The target is a Thoeris anti-defense Tad2 family protein from Lactobacillus, and the binder is a nanobody. The site combines a hydrophobic stretch of helix near the target's C-terminus with a neighbouring patch of aromatic and charged residues.

Target sequence: MDKDMGINQAAKKAFQKDCYIQRKSKKDSDIVFYPTNSPSHIEIWSMKKEKMIMPNWNPKLDDLVATDWQLIKKESDPIKRVLSKIIN

Starting nanobody: EVQLVESGGGLVQTGDSLRLSCAASGSINISLSVAWFRQAPGKQRELVARVDDDGSTEYADFAKVRFTISRDTAKQTVYLQMSSLRPEDTAVYYCAVLRIRGDYWGQGTQVTVSS

Modelled complex:
Amino acid sequence: MDKDMGINQAAKKAFQKDCYIQRKSKKDSDIVFYPTNSPSHIEIWSMKKEKMIMPNWNPKLDDLVATDWQLIKKESDPIKRVLSKIIN
Amino acid sequence: EVQLVESGGGLVQTGDSLRLSCAASGSINISLSVAWFRQAPGKQRELVARVDDDGSTEYADFAKVRFTISRDTAKQTVYLQMSSLRPEDTAVYYCAVLRIRGDYWGQGTQVTVSS
Repeated sequence: MDKDMGINQAAKKAFQKDCYIQRKSKKDSDIVFYPTNSPSHIEIWSMKKEKMIMPNWNPKLDDLVATDWQLIKKESDPIKRVLSKIIN
Repeated sequence: EVQLVESGGGLVQTGDSLRLSCAASGSINISLSVAWFRQAPGKQRELVARVDDDGSTEYADFAKVRFTISRDTAKQTVYLQMSSLRPEDTAVYYCAVLRIRGDYWGQGTQVTVSS
């Protein structure tokens, strides 16, 4: 789908589509990144736990120059999340 | 600023139709998961209709035949077409845009259906 994506393109698309980014070389990792335009900058998330681990990801040079970034969609249904808050 | 604004509510009679509108401003992306909820006095807020980012829709049982959710991304507007309205549809109707980091909600629009 989106081959040869650098971090600038990947982050922009992920922000627009409300999804995560991850290096293809790290596809088996539970760690994904969530771009924001907020004081949290780019957040580090766990896909399995569906929660933020840490704000303000500090990328290495290899991450900044990599071209194997891909978009990763969220796993849970957002309506179920909202309904669980209403019921509780 | 970033906001959702509902409109199109009002006082109508049983059997009437209404179209609710939800205008999104700022950076809100209505191509994501969007939904209409409603809340009658003394009751919990409940799902009316949803449309997901892939275009699939889901309706509450009371809405399946009578209501239709849609969106127009060019106008940045989400709609709820309501037909065959009944007094039990009386509620404040809210639109929402759902995101990983937090949901946007409108202030709501009152729909009152008299018998």

Residues are numbered sequentially along each chain, not by an antibody scheme. The target's helix presents P78, I79, R81, V82 and L83, with I86 just beyond, and the patch includes D18, Y20, Y34, E43 and W45. In the starting design, the nanobody's framework lies against the helix, CDR1 meets target Q16 to D18, and CDR3 spans helix and patch.

All structures and effects on binding here are computed predictions, not measurements. Each trial makes replacements in the reference, the best nanobody so far, which at first is the starting design.

Problem 1. How does S33M + L98I + I100L, in CDR1 and CDR3, compare with the start?

Solution. It ranks better and becomes the reference. M33 rests against target P78, which serine only grazed. I98 keeps target V82 but gives up P78 and I79. L100 retains the backbone hydrogen bond to target D18 and the packing against D18, Y20 and Y34, while exchanging W45 for E75. Elsewhere, binder F37 shifts from target V82 and I86 to I79 and L83, binder R101 gains a backbone hydrogen bond to Y34, and binder R50 loses its salt bridge to D77. The hydrophobic side chains may fit better overall, but this trial cannot divide the credit among them.

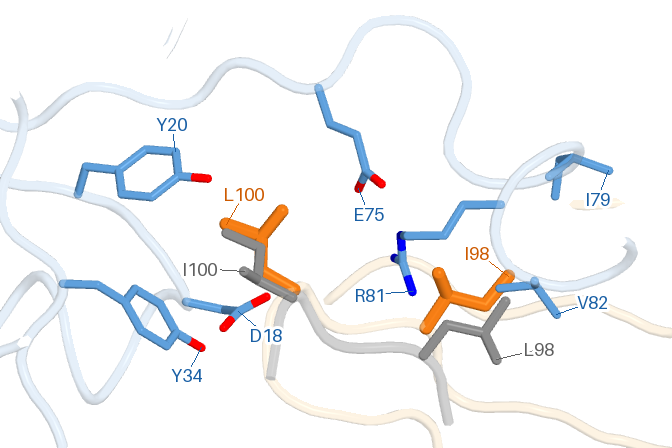
Binder I100L and L98I, with old side chains gray and new ones orange, beside target D18, Y20, Y34, E75 and V82 in blue. Throughout, dashed lines are the polar contacts of just the one model drawn; the text counts only contacts that most of the models share.

Problem 2. What does R50W, in CDR2, do?

Solution. The modelled interface deteriorates, and R50 stays. Tryptophan contacts target I79 just as arginine does, but binder F37 moves off I79 and back to V82 and I86. The bulky ring may be crowding the framework's fit against the helix.

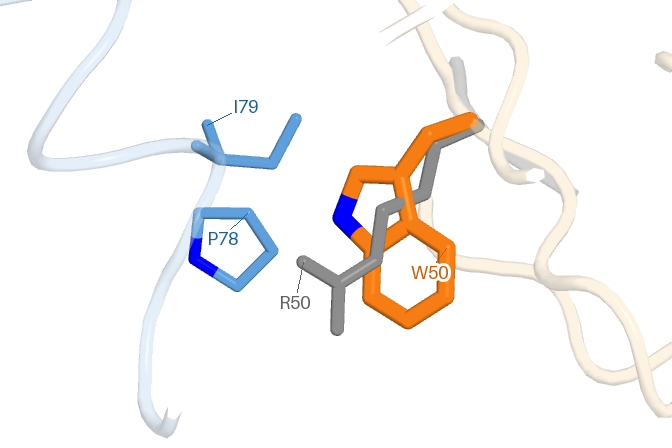
Binder R50W with target P78 and I79.

Problem 3. Where does I98T, in CDR3, rank?

Solution. Far worse, so I98 is kept. Isoleucine lies against target V82, whereas the threonine variant cannot be placed reliably on the target. Both side chains branch at the beta carbon, but threonine is smaller and carries a hydroxyl, which probably suits this nonpolar helix face poorly.

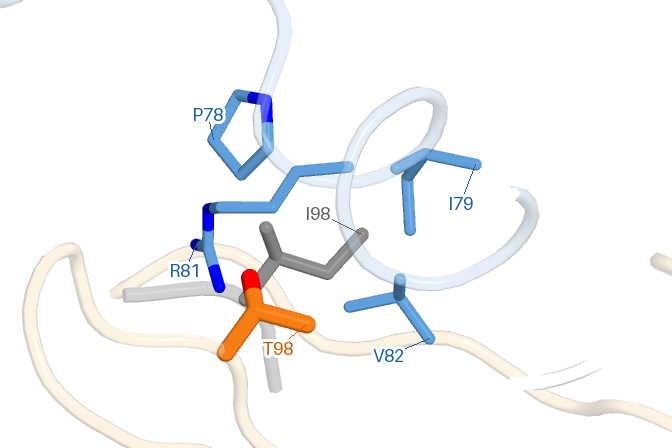
Binder I98T with target P78, I79, R81 and V82.

Problem 4. What follows from L100G + R101L + D103N, all in CDR3?

Solution. The design ranks far worse and is dropped. In the reference, L100 packs against target Y20 and Y34, while R101 and D103 form salt bridges with target E43 and R81. The replacements remove the leucine side chain and both charges, and no dependable pose emerges. Their separate effects cannot be told apart.

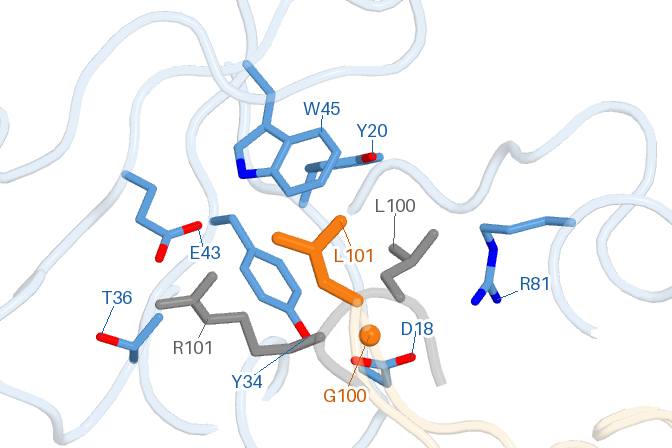
Binder R101L and L100G, laid onto the reference pose, with target D18, Y20, Y34, E43 and W45.

Problem 5. How does the polar CDR3 replacement L100N fare?

Solution. It ranks worse, and leucine remains. Asparagine preserves the contacts with target D18, Y20 and Y34 and even adds a hydrogen bond to the D18 backbone. However, it loses target E75, and binder N29 loses its bond to target Q16. The added hydrogen bond apparently does not repay the cost of putting an amide where leucine meets aromatic rings.

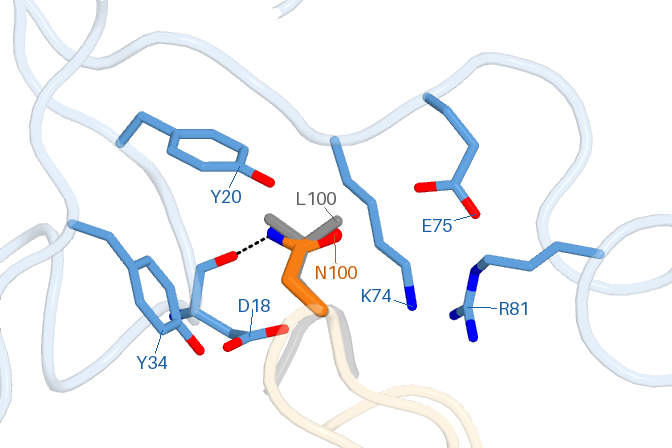
Binder L100N with target D18, Y20, Y34 and E75.

Problem 6. D103V takes a charge out of CDR3. What is the result?

Solution. The modelled interface improves, and V103 enters the reference. Aspartate's salt bridge with target R81 gives way to valine packing on V82. Binder L100 also picks up target C19, and binder R101 reaches W45 while losing its backbone bond to Y34. Salt bridges near solvent often contribute little because water competes for both charges, so covering more of the hydrophobic helix is plausibly the better trade.

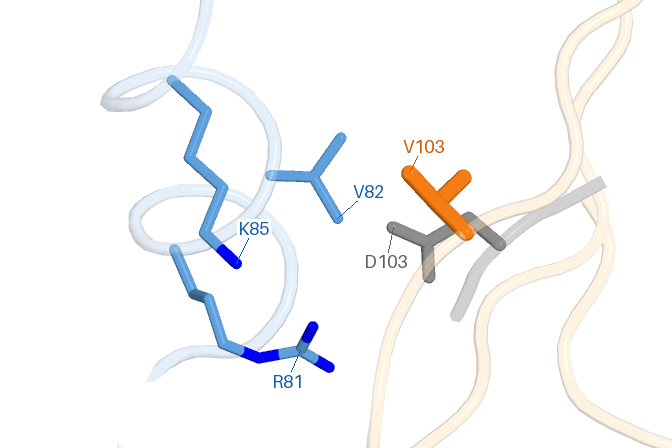
Binder D103V with target R81, V82 and K85.

Problem 7. What happens when L100I restores the starting residue at this CDR3 position?

Solution. The variant ranks worse and is set aside. Isoleucine holds on to target D18 and Y20 but lacks leucine's packing with C19, Y34 and E75, although binder R101 gains a hydrogen bond to Y34. As the two residues are isomers, shape is the likely cause: leucine branches farther from the backbone and seems to spread better across the patch.

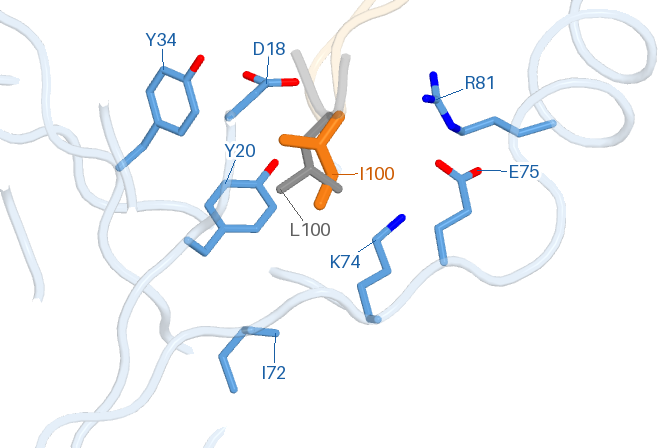
Binder L100I with target D18, Y20, Y34 and E75.

Problem 8. How does R50L + L100P + G102A, spanning CDR2 and CDR3, rank?

Solution. It ranks far worse, leaving the reference unchanged. Beforehand, R50 touches target I79, L100 bonds through its backbone to D18, and G102 just brushes R81. Afterwards the nanobody's placement is uncertain. Proline has no backbone NH and restricts loop shape, which makes it a suspect, though the other replacements may contribute.

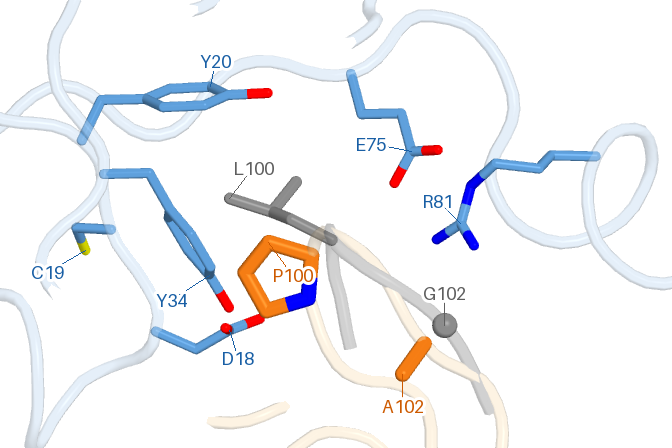
Binder L100P and G102A, laid onto the reference pose, with target D18, Y20, Y34 and R81.

Problem 9. What is the effect of L100M, an unbranched side chain in CDR3?

Solution. The modelled interface deteriorates, so L100 stays. Methionine reproduces leucine's contacts with target D18, C19, Y20 and Y34, but misses E75, as asparagine and isoleucine do. Hydrophobicity alone seems insufficient here, and methionine's flexible chain may also cost more to hold in place.

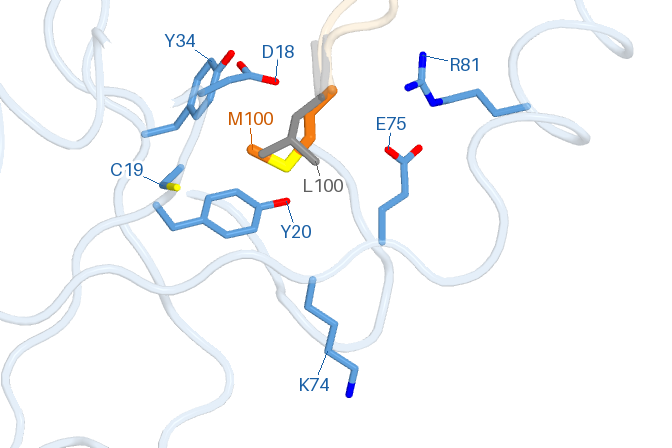
Binder L100M with target D18, C19, Y20, Y34 and E75.

Problem 10. How does N29S, in CDR1, compare with the reference?

Solution. It ranks about the same and is not adopted. Asparagine's hydrogen bond to the backbone of target Q16 disappears and serine finds no lasting partner, while binder L100 gains contact with target K73. Either that bond is worth little or the new contact offsets its loss.

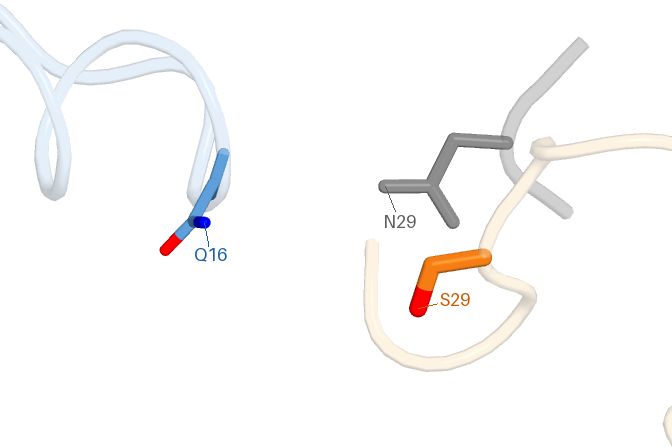
Binder N29S with target Q16.

Problem 11. What comes of R50T + D53W + V103M, in CDR2 and CDR3?

Solution. The modelled interface deteriorates sharply, and none of these is kept. In the reference, R50 and V103 lie against target I79 and V82, and D53 forms a salt bridge with target K73. Tryptophan cannot supply that charge pairing, and the other replacements alter side-chain size against the helix. With no trustworthy pose for the variant, the cause stays unresolved.

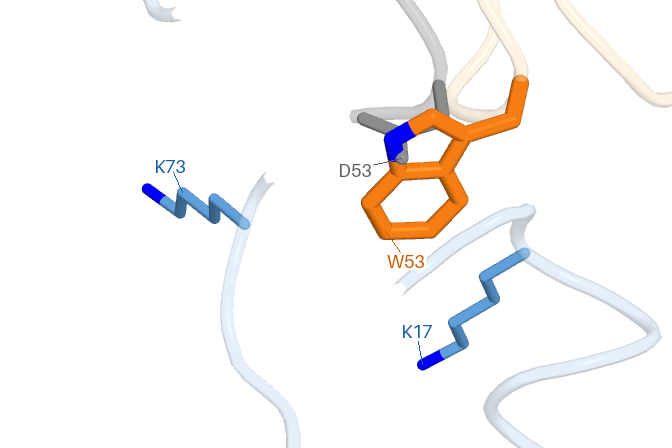
Binder D53W with target K17 and K73.

Problem 12. Where does the CDR3 combination I98F + R99P + G102P stand?

Solution. It ranks far worse and is discarded. The reference has I98 on target V82, R99 against D18 with a backbone hydrogen bond to R81, and G102 at the edge of R81. The variant has no well-defined position on the target. The prolines could distort the loop, or phenylalanine could be too large, and the trial does not distinguish these.

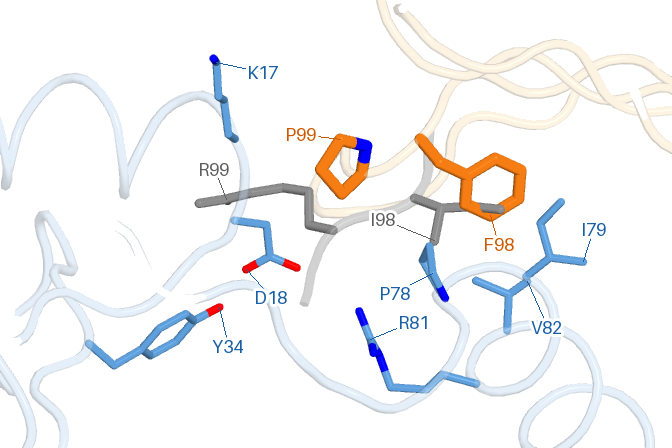
Binder I98F and R99P with target D18, P78, I79, R81 and V82.

Problem 13. What does R101Y do in CDR3?

Solution. The design ranks far worse, so R101 is retained. Arginine lies along target Y34, E43 and W45 and forms a salt bridge with E43, whereas tyrosine yields no reliable complex. A long cationic side chain can both pair with an acid and lie against aromatic rings. Tyrosine can offer packing but no charge, which probably explains the drop.

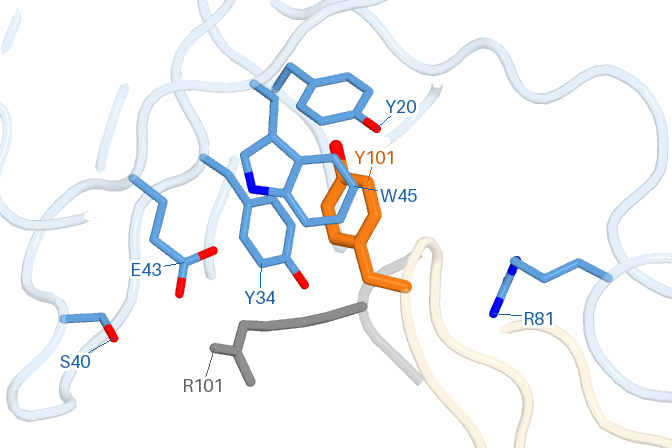
Binder R101Y, laid onto the reference pose, with target Y34, S40, E43 and W45.

Problem 14. I98L returns another CDR3 position to its starting residue. How does it fare?

Solution. The ranking is essentially unchanged, and the reference keeps I98. Leucine covers target V82 as isoleucine does and adds P78, while binder G102 gains a backbone hydrogen bond to target R81. Extra contacts thus need not raise a design's rank. Unlike position 100, this position appears to accept either isomer.

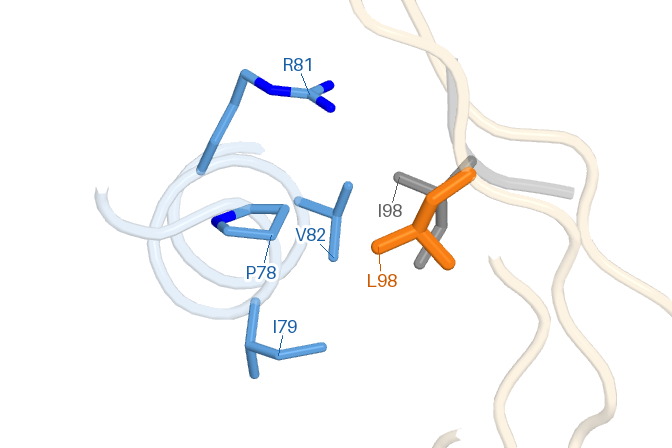
Binder I98L with target P78, I79, R81 and V82.

Problem 15. How does the interface respond to L100R + R101W + G102D in CDR3?

Solution. The modelled interface deteriorates greatly, and the reference stands. The replacements put a charge where L100 meets target Y20 and Y34, remove the partner of target E43, and add an acid where glycine skims R81. The predicted arrangement is too uncertain to give new contacts. Losing R101 is a plausible cause given R101Y, but it is not isolated here.

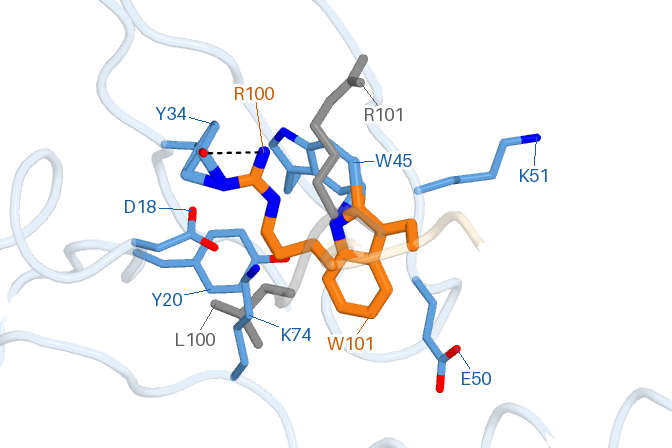
Binder L100R and R101W with target D18, Y20, Y34 and W45.

Problem 16. What is the outcome of L32M + R50K + L100H, one replacement in each CDR?

Solution. The variant ranks far worse and is not carried forward. M32 keeps target D18 but loses K17, and K50 touches I79 as arginine does. H100 retains target D18, Y20, Y34 and E75, loses C19, and adds hydrogen bonds to E75 and the D18 backbone. Burying a polar ring may be costly, but these modest contact changes do not explain so large a fall.

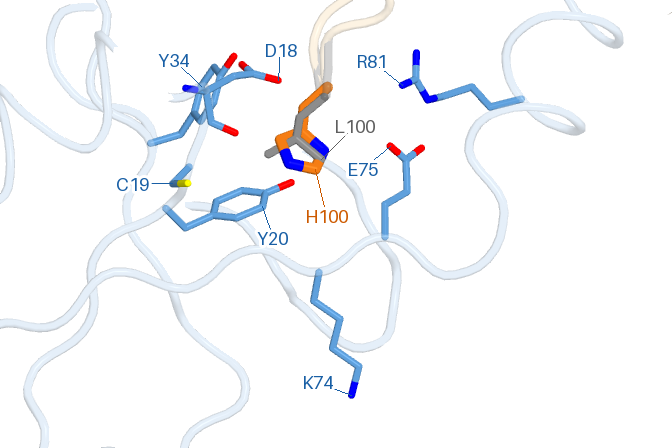
Binder L100H with target D18, C19, Y20, Y34 and E75.

Problem 17. What does R99Y do in CDR3?

Solution. It ranks better and becomes the reference. Like arginine, tyrosine rests against target D18 and bonds through its backbone to R81. The only new contact is between binder L100 and target K73, which also appears with N29S without benefit, so the contacts do not account for the gain. Perhaps the stiffer side chain steadies the loop.

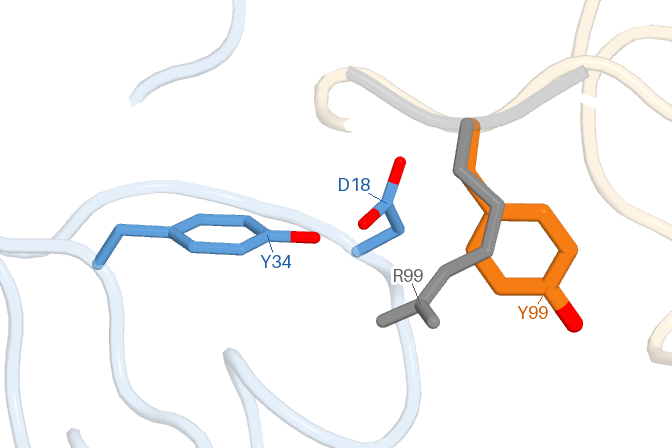
Binder R99Y with target D18 and Y34.

Problem 18. Where does N29E, in CDR1, rank?

Solution. It ranks worse, and N29 stays. The hydrogen bond to the backbone of target Q16 is lost, and glutamate makes no persistent contact. Serine loses the same bond without penalty in the earlier reference, so the likelier cause is glutamate's length or its charge, possibly repelled by target D18.

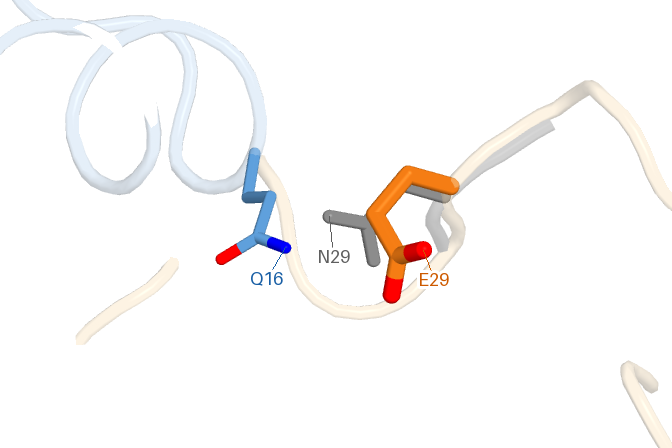
Binder N29E with target Q16.

The best design overall comes from trial 17 and carries S33M + L98I + R99Y + I100L + D103V. It ranks far better than the start, and its interface is predicted with moderate confidence.

Final nanobody: EVQLVESGGGLVQTGDSLRLSCAASGSINISLMVAWFRQAPGKQRELVARVDDDGSTEYADFAKVRFTISRDTAKQTVYLQMSSLRPEDTAVYYCAVIYLRGVYWGQGTQVTVSS

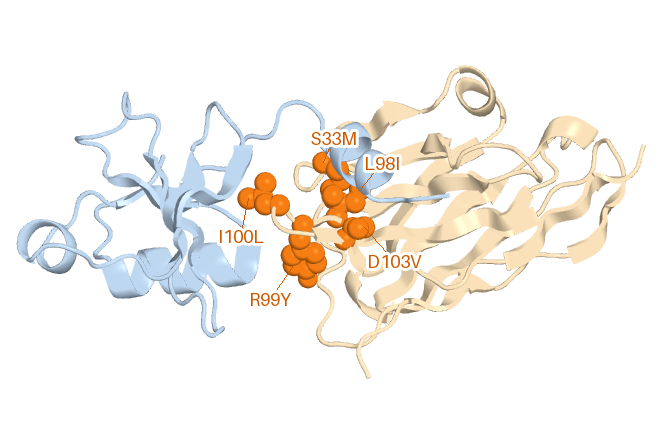
The whole final complex, with the target pale blue, the binder pale orange and the side chains that differ from the start as orange spheres.

The predictions favor a binder whose CDR3 serves both parts of the site. At the target's aromatic patch, they prefer leucine at binder position 100 over isoleucine, methionine or asparagine, and arginine at 101 to pair with target E43 beside Y34 and W45. Tyrosine is preferred to arginine at binder position 99. Against target V82, they favor aliphatic side chains: isoleucine or leucine at 98, and valine over aspartate at 103.

Binder F37, R45, L47, R50 and W105 cover the target's hydrophobic stretch from I79 to I86, and binder D53 pairs with target K73. Binder M33 adds packing on target P78, though its own contribution is untested. Binder position 29 tolerates the small, neutral asparagine or serine better than glutamate. The predictions argue against threonine at 98, tryptophan at 50 and giving up R101, and they do not reward extra hydrogen bonds from polar residues at 100. Prolines in CDR3 and replacements of G102 also look risky, although they are seen only in combinations.